Designing a minibinder against a BolA-like protein

The starting design is a helical minibinder of 91 residues, and its target is a BolA-like protein from unclassified Gammaproteobacteria. Every structure and every shift in binding described here is computed, not measured.

Target sequence: MSQPASNEEAKALLEQALPNAEITVNGDGYKYEAIVVSEEFEGMNTLQRHKTVYAALGELITGGALHALSIKAKTPEEVA

Starting design: MSKVERIKKAIFKGIAGDKKAERELERALSNPKNHDALMQALEELDAEVMSPGGPKALERKYGSSAAARIDERLFRFLLRSLAEEVRRRRQ

The binder's helices 1 and 2 meet the target's Asn45, Thr46, Leu47, Gln48 and Lys51. Its helix 5 lies across the target's Thr46, His50, Lys51 and Tyr54, and also reaches Ile61, Thr62, His67 and the strand residues Ile71 and Lys72. Each design below changes one binder residue in the template, meaning the best design so far, beginning with the starting design.

Design 1. Ile15→Leu alters a helix 1 residue that rests against the target's Leu47 and hydrogen-bonds through its backbone to Lys51. Is this variant predicted to bind less or more avidly than the template? Result: Less avidly, so the template stays. Leucine keeps both interactions, and the binder's Phe77 gains contact with the target's Ala68. The contacts do not explain the decline.

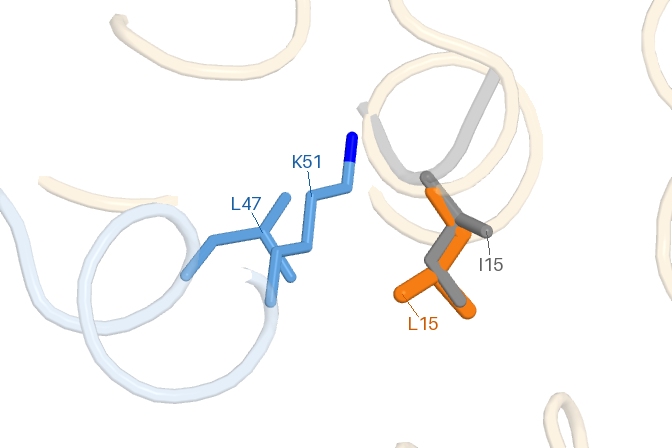
Ile15→Leu beside the target's Leu47 and Lys51, with the old side chain gray, the new one orange and the target's residues blue. Here and below, any dashes link polar atoms that lie close in one sampled model; only those that persist from model to model count as bonds in the text.

Design 2. Glu22→Lys replaces a helix 2 residue that touches and hydrogen-bonds to the target's Gln48 and forms a salt bridge with Lys51. Would the modelled binder lose grip on the target? Result: Yes, its grip would loosen sharply, and the change is dropped. No reliable bound arrangement emerges, so the new contacts are unknown. Reversing the charge probably turns attraction to the target's Lys51 into repulsion.

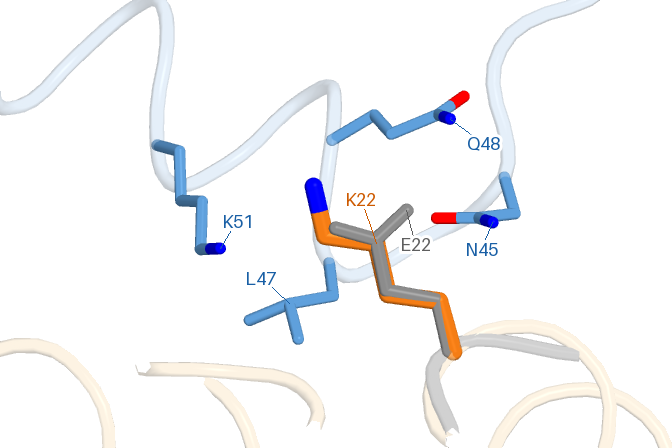
Glu22→Lys, overlaid on the template's pose, with the target's Asn45, Leu47, Gln48 and Lys51.

Design 3. Assume Phe77→Asn is introduced in helix 5, where the aromatic ring lies against the target's Tyr54, Ile61 and His67. Is binding predicted to drop? Result: No, it is predicted to rise greatly, and this becomes the template. Asn77 touches the target's Tyr54, hydrogen-bonds to it through its own backbone, and also bonds to the backbone of Leu69. The binder's Arg73 gains contact with the target's Gly63 and Gly64. A small polar side chain may suit the exposed backbone here and let the helix settle better than a bulky ring does.

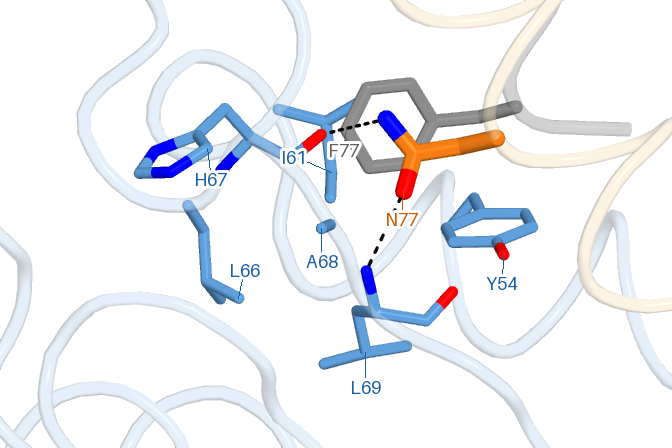
Phe77→Asn among the target's Tyr54, Ile61, Leu66, His67, Ala68 and Leu69.

Design 4. Glu26→Asp shortens a helix 2 side chain that touches the target's Asn45 and hydrogen-bonds to the side chain and backbone of Thr46. True or false: the binder is no longer predicted to bind as well as the template. Result: True, it binds less well in the model and is set aside. Asp26 retains only the Asn45 contact. It has the same charge but one carbon fewer, which probably leaves Thr46 out of reach.

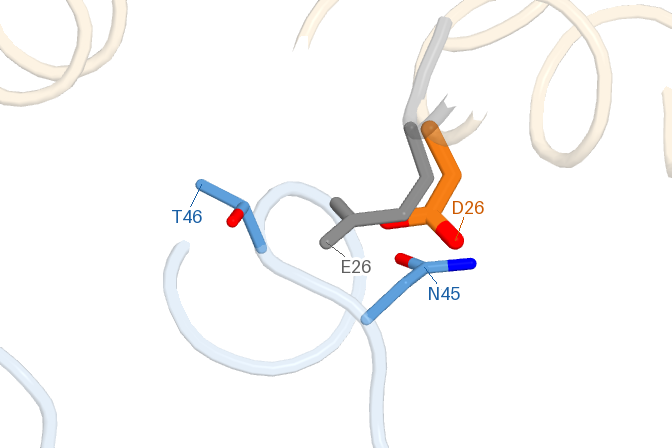
Glu26→Asp next to the target's Asn45 and Thr46.

Design 5. Leu29→Asn puts an amide in helix 2 where a hydrophobic side chain leans on the target's Thr46. Is predicted binding lost? Result: Yes, it declines steeply, and Leu29 stays. Asn29 hydrogen-bonds to the target's Thr46, but the binder's Glu26 loses its bond to that side chain. The binder's Glu22 also loses its bond to the target's Gln48, and Ile15 leaves the target's Leu47. Nonpolar bulk at position 29 may hold this whole patch in place, a role the new hydrogen bond does not fill.

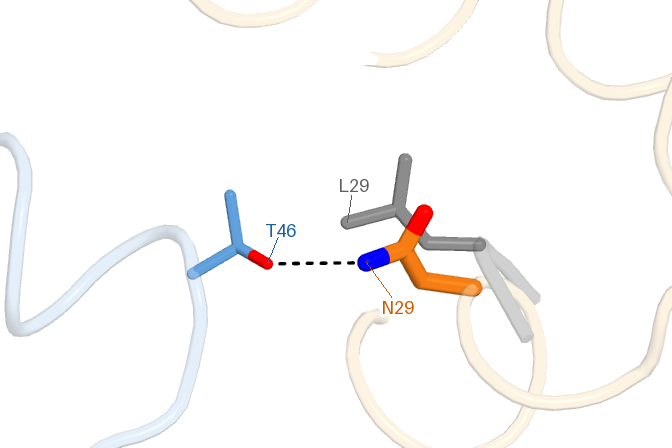
Leu29→Asn beside the target's Thr46.

Design 6. Asn77→Met replaces the helix 5 amide that contacts the target's Tyr54 and bonds to the Leu69 backbone. Relative to the template, would it be expected to raise or lower binding? Result: Lower it, most likely, so Asn77 stays. Methionine spreads across the target's Tyr54, Ile61 and Leu66 through Leu69, but cannot make the bond to Leu69, and the binder's Arg73 loses contact with the target's Gly63. As with phenylalanine, a large nonpolar group seems to suit this spot less well, however much surface it touches.

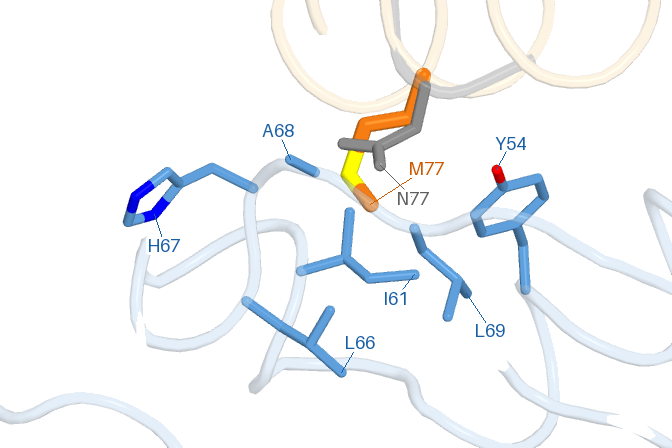
Asn77→Met among the target's Tyr54, Ile61, Leu66, His67, Ala68 and Leu69.

Design 7. Glu85→Asp trims a helix 5 residue that lies against the target's Thr46 in the template. Is this variant predicted to bind less or more avidly? Result: Less avidly, and it is not kept. Asp85 only grazes the target's Thr46 and His50. Shorter reach may be responsible, as may aspartate's weaker tendency to form a helix.

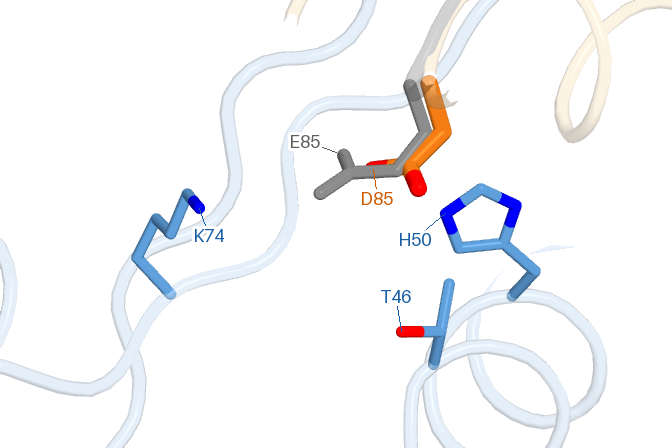
Glu85→Asp near the target's Thr46, His50 and Lys74.

Design 8. Arg80→Phe puts a ring in helix 5 where arginine just brushes the target's Ala68. Would the modelled binder lose grip? Result: No, its grip would tighten greatly, and this becomes the template, carrying Phe77→Asn + Arg80→Phe. Phe80 lies against the target's Ala68 and Leu69, and the binder's Ser81 gains contact with the target's Ile71. The ring probably covers nonpolar surface that arginine leaves unused. The binder's Asn77 loses its bond to the target's Leu69 backbone, so that bond appears dispensable.

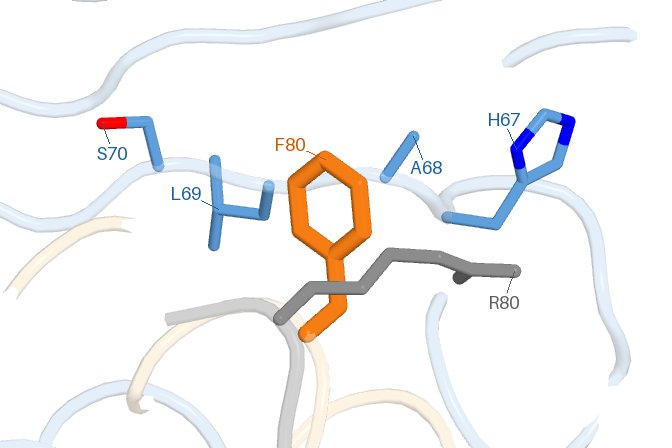
Arg80→Phe alongside the target's His67, Ala68, Leu69 and Ser70.

Design 9. Assume Ile15→Leu is introduced into this new template, where the isoleucine still meets the target's Leu47 and Lys51. Is binding predicted to drop? Result: Yes, it is predicted to drop, and Ile15 stays. Leucine again preserves the local interactions, while the binder's Ser81 loses its close fit against the target's His50. The repeated decline suggests that isoleucine's shape matters, although the contacts do not show how.

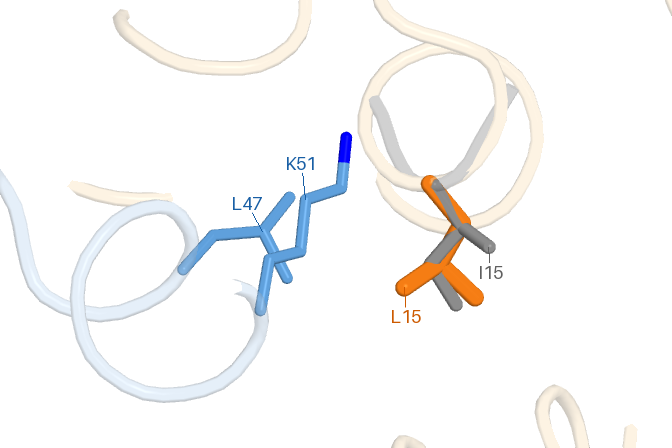
Ile15→Leu beside the target's Leu47 and Lys51.

Design 10. Glu84→Arg reverses the charge of a helix 5 residue touching the target's Ser70. True or false: the binder is no longer predicted to bind as well as the template. Result: True, it binds less well in the model and is discarded. Arg84 still touches Ser70, and the binder's Asn77 regains its bond to the target's Leu69, but the binder's Ser81 eases away from the target's His50 and Ile71. The helix may shift slightly, or a positive charge may be unwelcome near the target's Lys72.

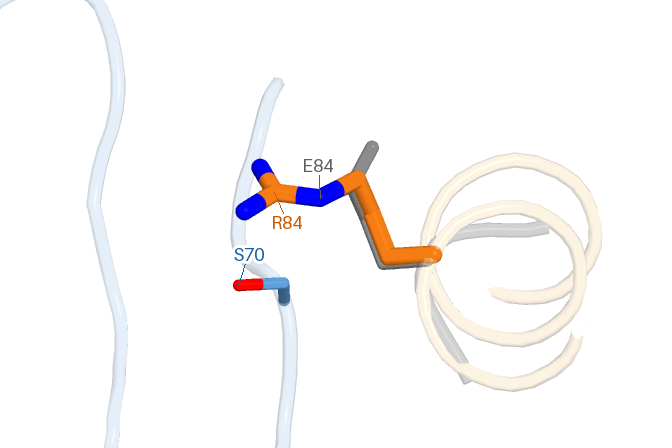
Glu84→Arg next to the target's Ser70.

Design 11. Glu26→Asp is now made in the current template, where the glutamate still touches the target's Asn45 and hydrogen-bonds to Thr46. Is predicted binding lost? Result: No, it is roughly preserved, and the template stays. Asp26 again keeps only the Asn45 contact. The same lost bonds accompany a decline in design 4, so their value seems to depend on the rest of the interface; perhaps Phe80 makes them less necessary.

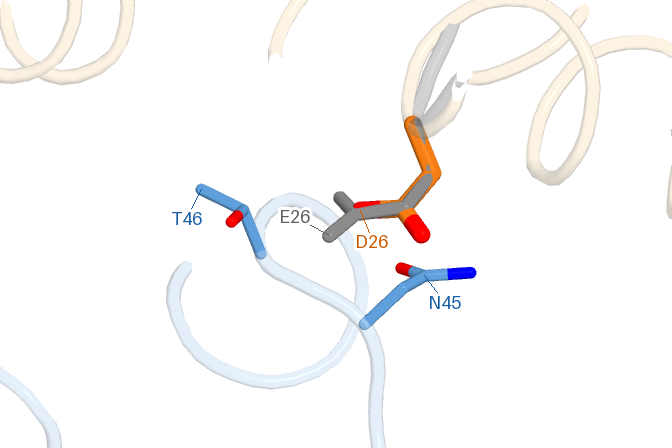
Glu26→Asp next to the target's Asn45 and Thr46.

Design 12. Glu85→Tyr places an aromatic side chain where helix 5 meets the target's Thr46. Would it be expected to raise or lower binding? Result: Neither; binding would likely stay about the same, and the change is not adopted. Tyr85 keeps the Thr46 contact, while the binder's Arg89 loses its hydrogen bond to that residue and Ser81 eases off the target's His50. Given the aspartate result, size may matter more here than negative charge.

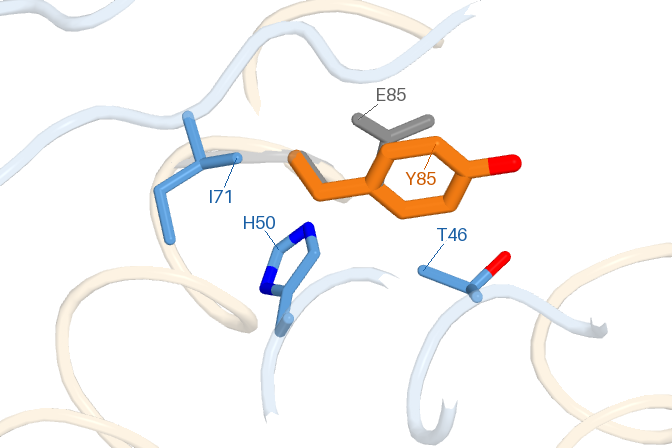
Glu85→Tyr near the target's Thr46, His50 and Ile71.

Design 13. Leu25→Tyr enlarges a helix 2 residue that sits against the target's Leu47. Is this variant predicted to bind less or more avidly than the template? Result: About equally avidly, so Leu25 stays. Tyr25 makes no lasting contact with the target, and the binder's Ile15 loses its interactions with the target's Leu47 and Lys51. The binder's Glu22 and Leu82 now touch the target's Leu47, which may compensate.

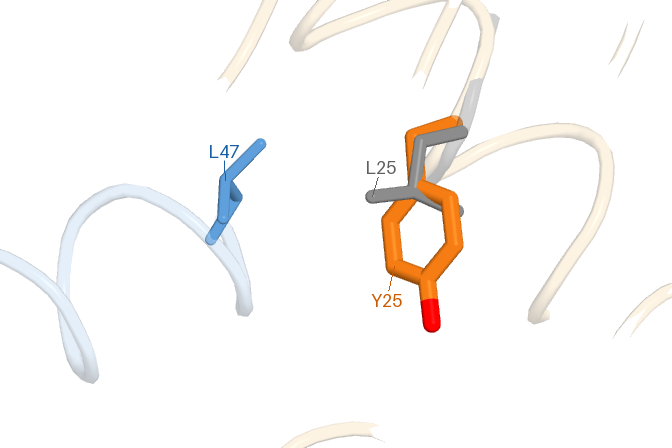
Leu25→Tyr beside the target's Leu47.

Design 14. Glu26→Pro replaces the helix 2 glutamate that touches the target's Asn45 and bonds to Thr46. Would the modelled binder lose grip? Result: Yes, its grip would loosen sharply, and the change is rejected. Pro26 keeps only the Asn45 contact, and the binder's Ile15 leaves the target's Leu47. Aspartate gives up the same bonds at much less cost, so the likelier cause is distortion of helix 2 by proline, which lacks the backbone NH that helices rely on.

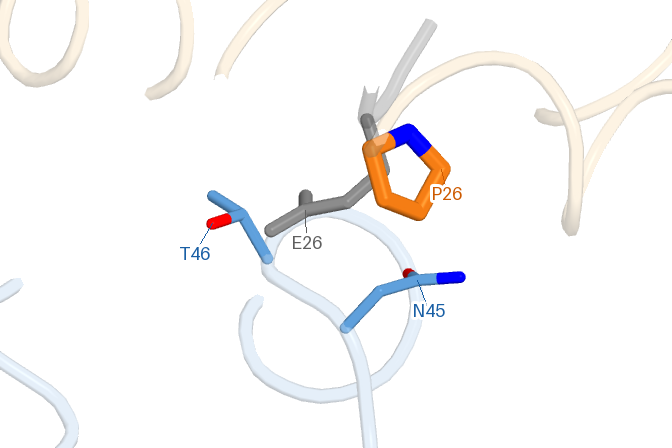
Glu26→Pro next to the target's Asn45 and Thr46.

Design 15. Assume Glu85→Phe is introduced where helix 5 touches the target's Thr46. Is binding predicted to drop? Result: No, it is predicted to stay about level, and the template is unchanged. Like tyrosine, Phe85 keeps the Thr46 contact, while the binder's Arg89 loses its bond to that residue and Ser81 eases off the target's His50. Tyrosine's hydroxyl apparently adds little here.

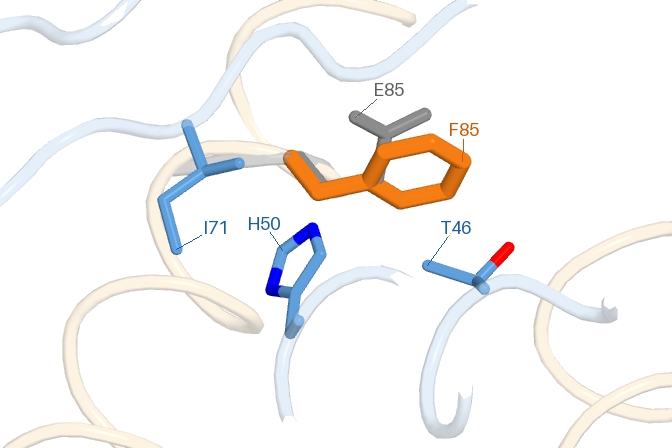
Glu85→Phe near the target's Thr46, His50 and Ile71.

Design 16. Leu29→Met puts a flexible, unbranched side chain where helix 2 leans on the target's Thr46. True or false: the binder is no longer predicted to bind as well as the template. Result: False; it binds about as well in the model, and Leu29 stays. Met29 keeps the contact, although the binder's Glu85 no longer touches the target's Thr46. Unlike asparagine, methionine probably supplies the nonpolar bulk this spot needs.

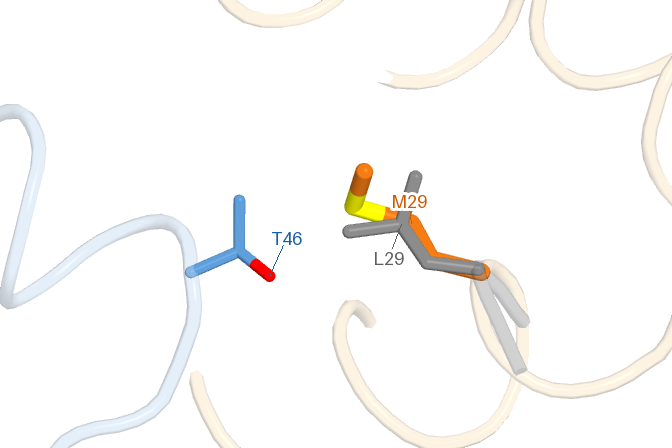
Leu29→Met beside the target's Thr46.

Design 17. Leu29→Ile moves the branch point of the same side chain facing the target's Thr46. Is predicted binding lost? Result: No, it is roughly preserved, and the template stays. Ile29 holds the contact, while the binder's Glu85 and Arg89 both lose their interactions with the target's Thr46. Hydrophobic character seems to count for more than exact shape at position 29.

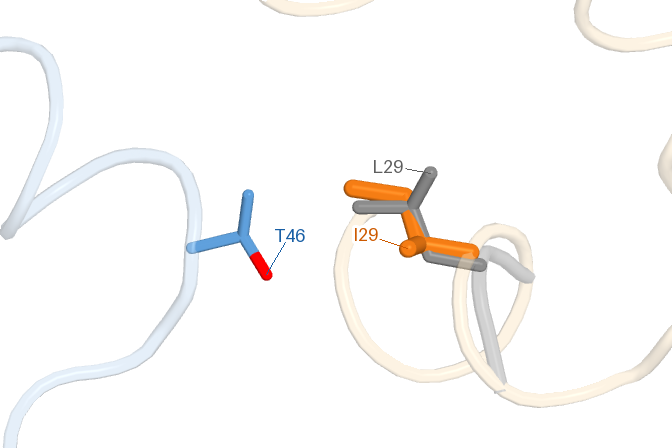
Leu29→Ile beside the target's Thr46.

The best design overall is design 8, with Phe77→Asn + Arg80→Phe. It is predicted to bind far better than the starting design, and its interface is modelled with confidence.

Final design: MSKVERIKKAIFKGIAGDKKAERELERALSNPKNHDALMQALEELDAEVMSPGGPKALERKYGSSAAARIDERLFRNLLFSLAEEVRRRRQ

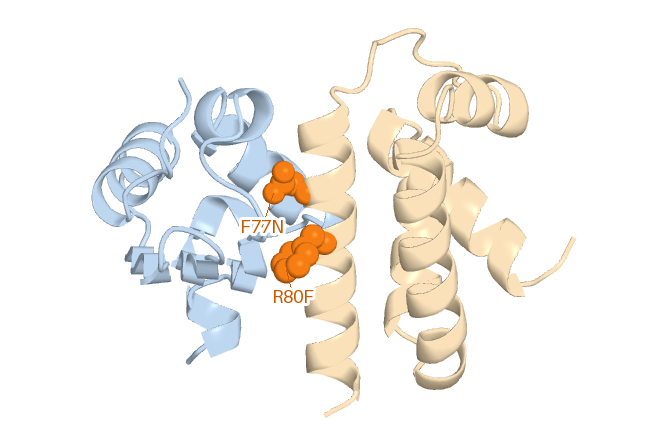
The whole final complex, with the target pale blue, the binder pale orange and the side chains that differ from the start as orange spheres.

Along the binder's helix 5, the predictions favor a small polar residue at position 77, facing the target's Tyr54 and Ile61, and an aromatic ring at 80, over the target's Ala68 and Leu69. Each brings a large predicted gain on its own step. The binder's Leu74, Leu78, Ser81 and Arg88 also line the interface, but their alternatives are untested. Position 84 does better with glutamate than arginine, and 85 accepts glutamate or an aromatic ring.

In helices 1 and 2, the predictions favor isoleucine over leucine at 15, an acidic residue at 22 opposite the target's Lys51, and a hydrophobic residue at 29 against the target's Thr46. Glutamate is the safest choice at 26, while 25 tolerates tyrosine without benefit. They argue against lysine at 22, proline at 26, asparagine at 29, large nonpolar side chains at 77 and aspartate at 85. Matching each patch's charge, polarity and available space appears to matter more than simply touching more of the target.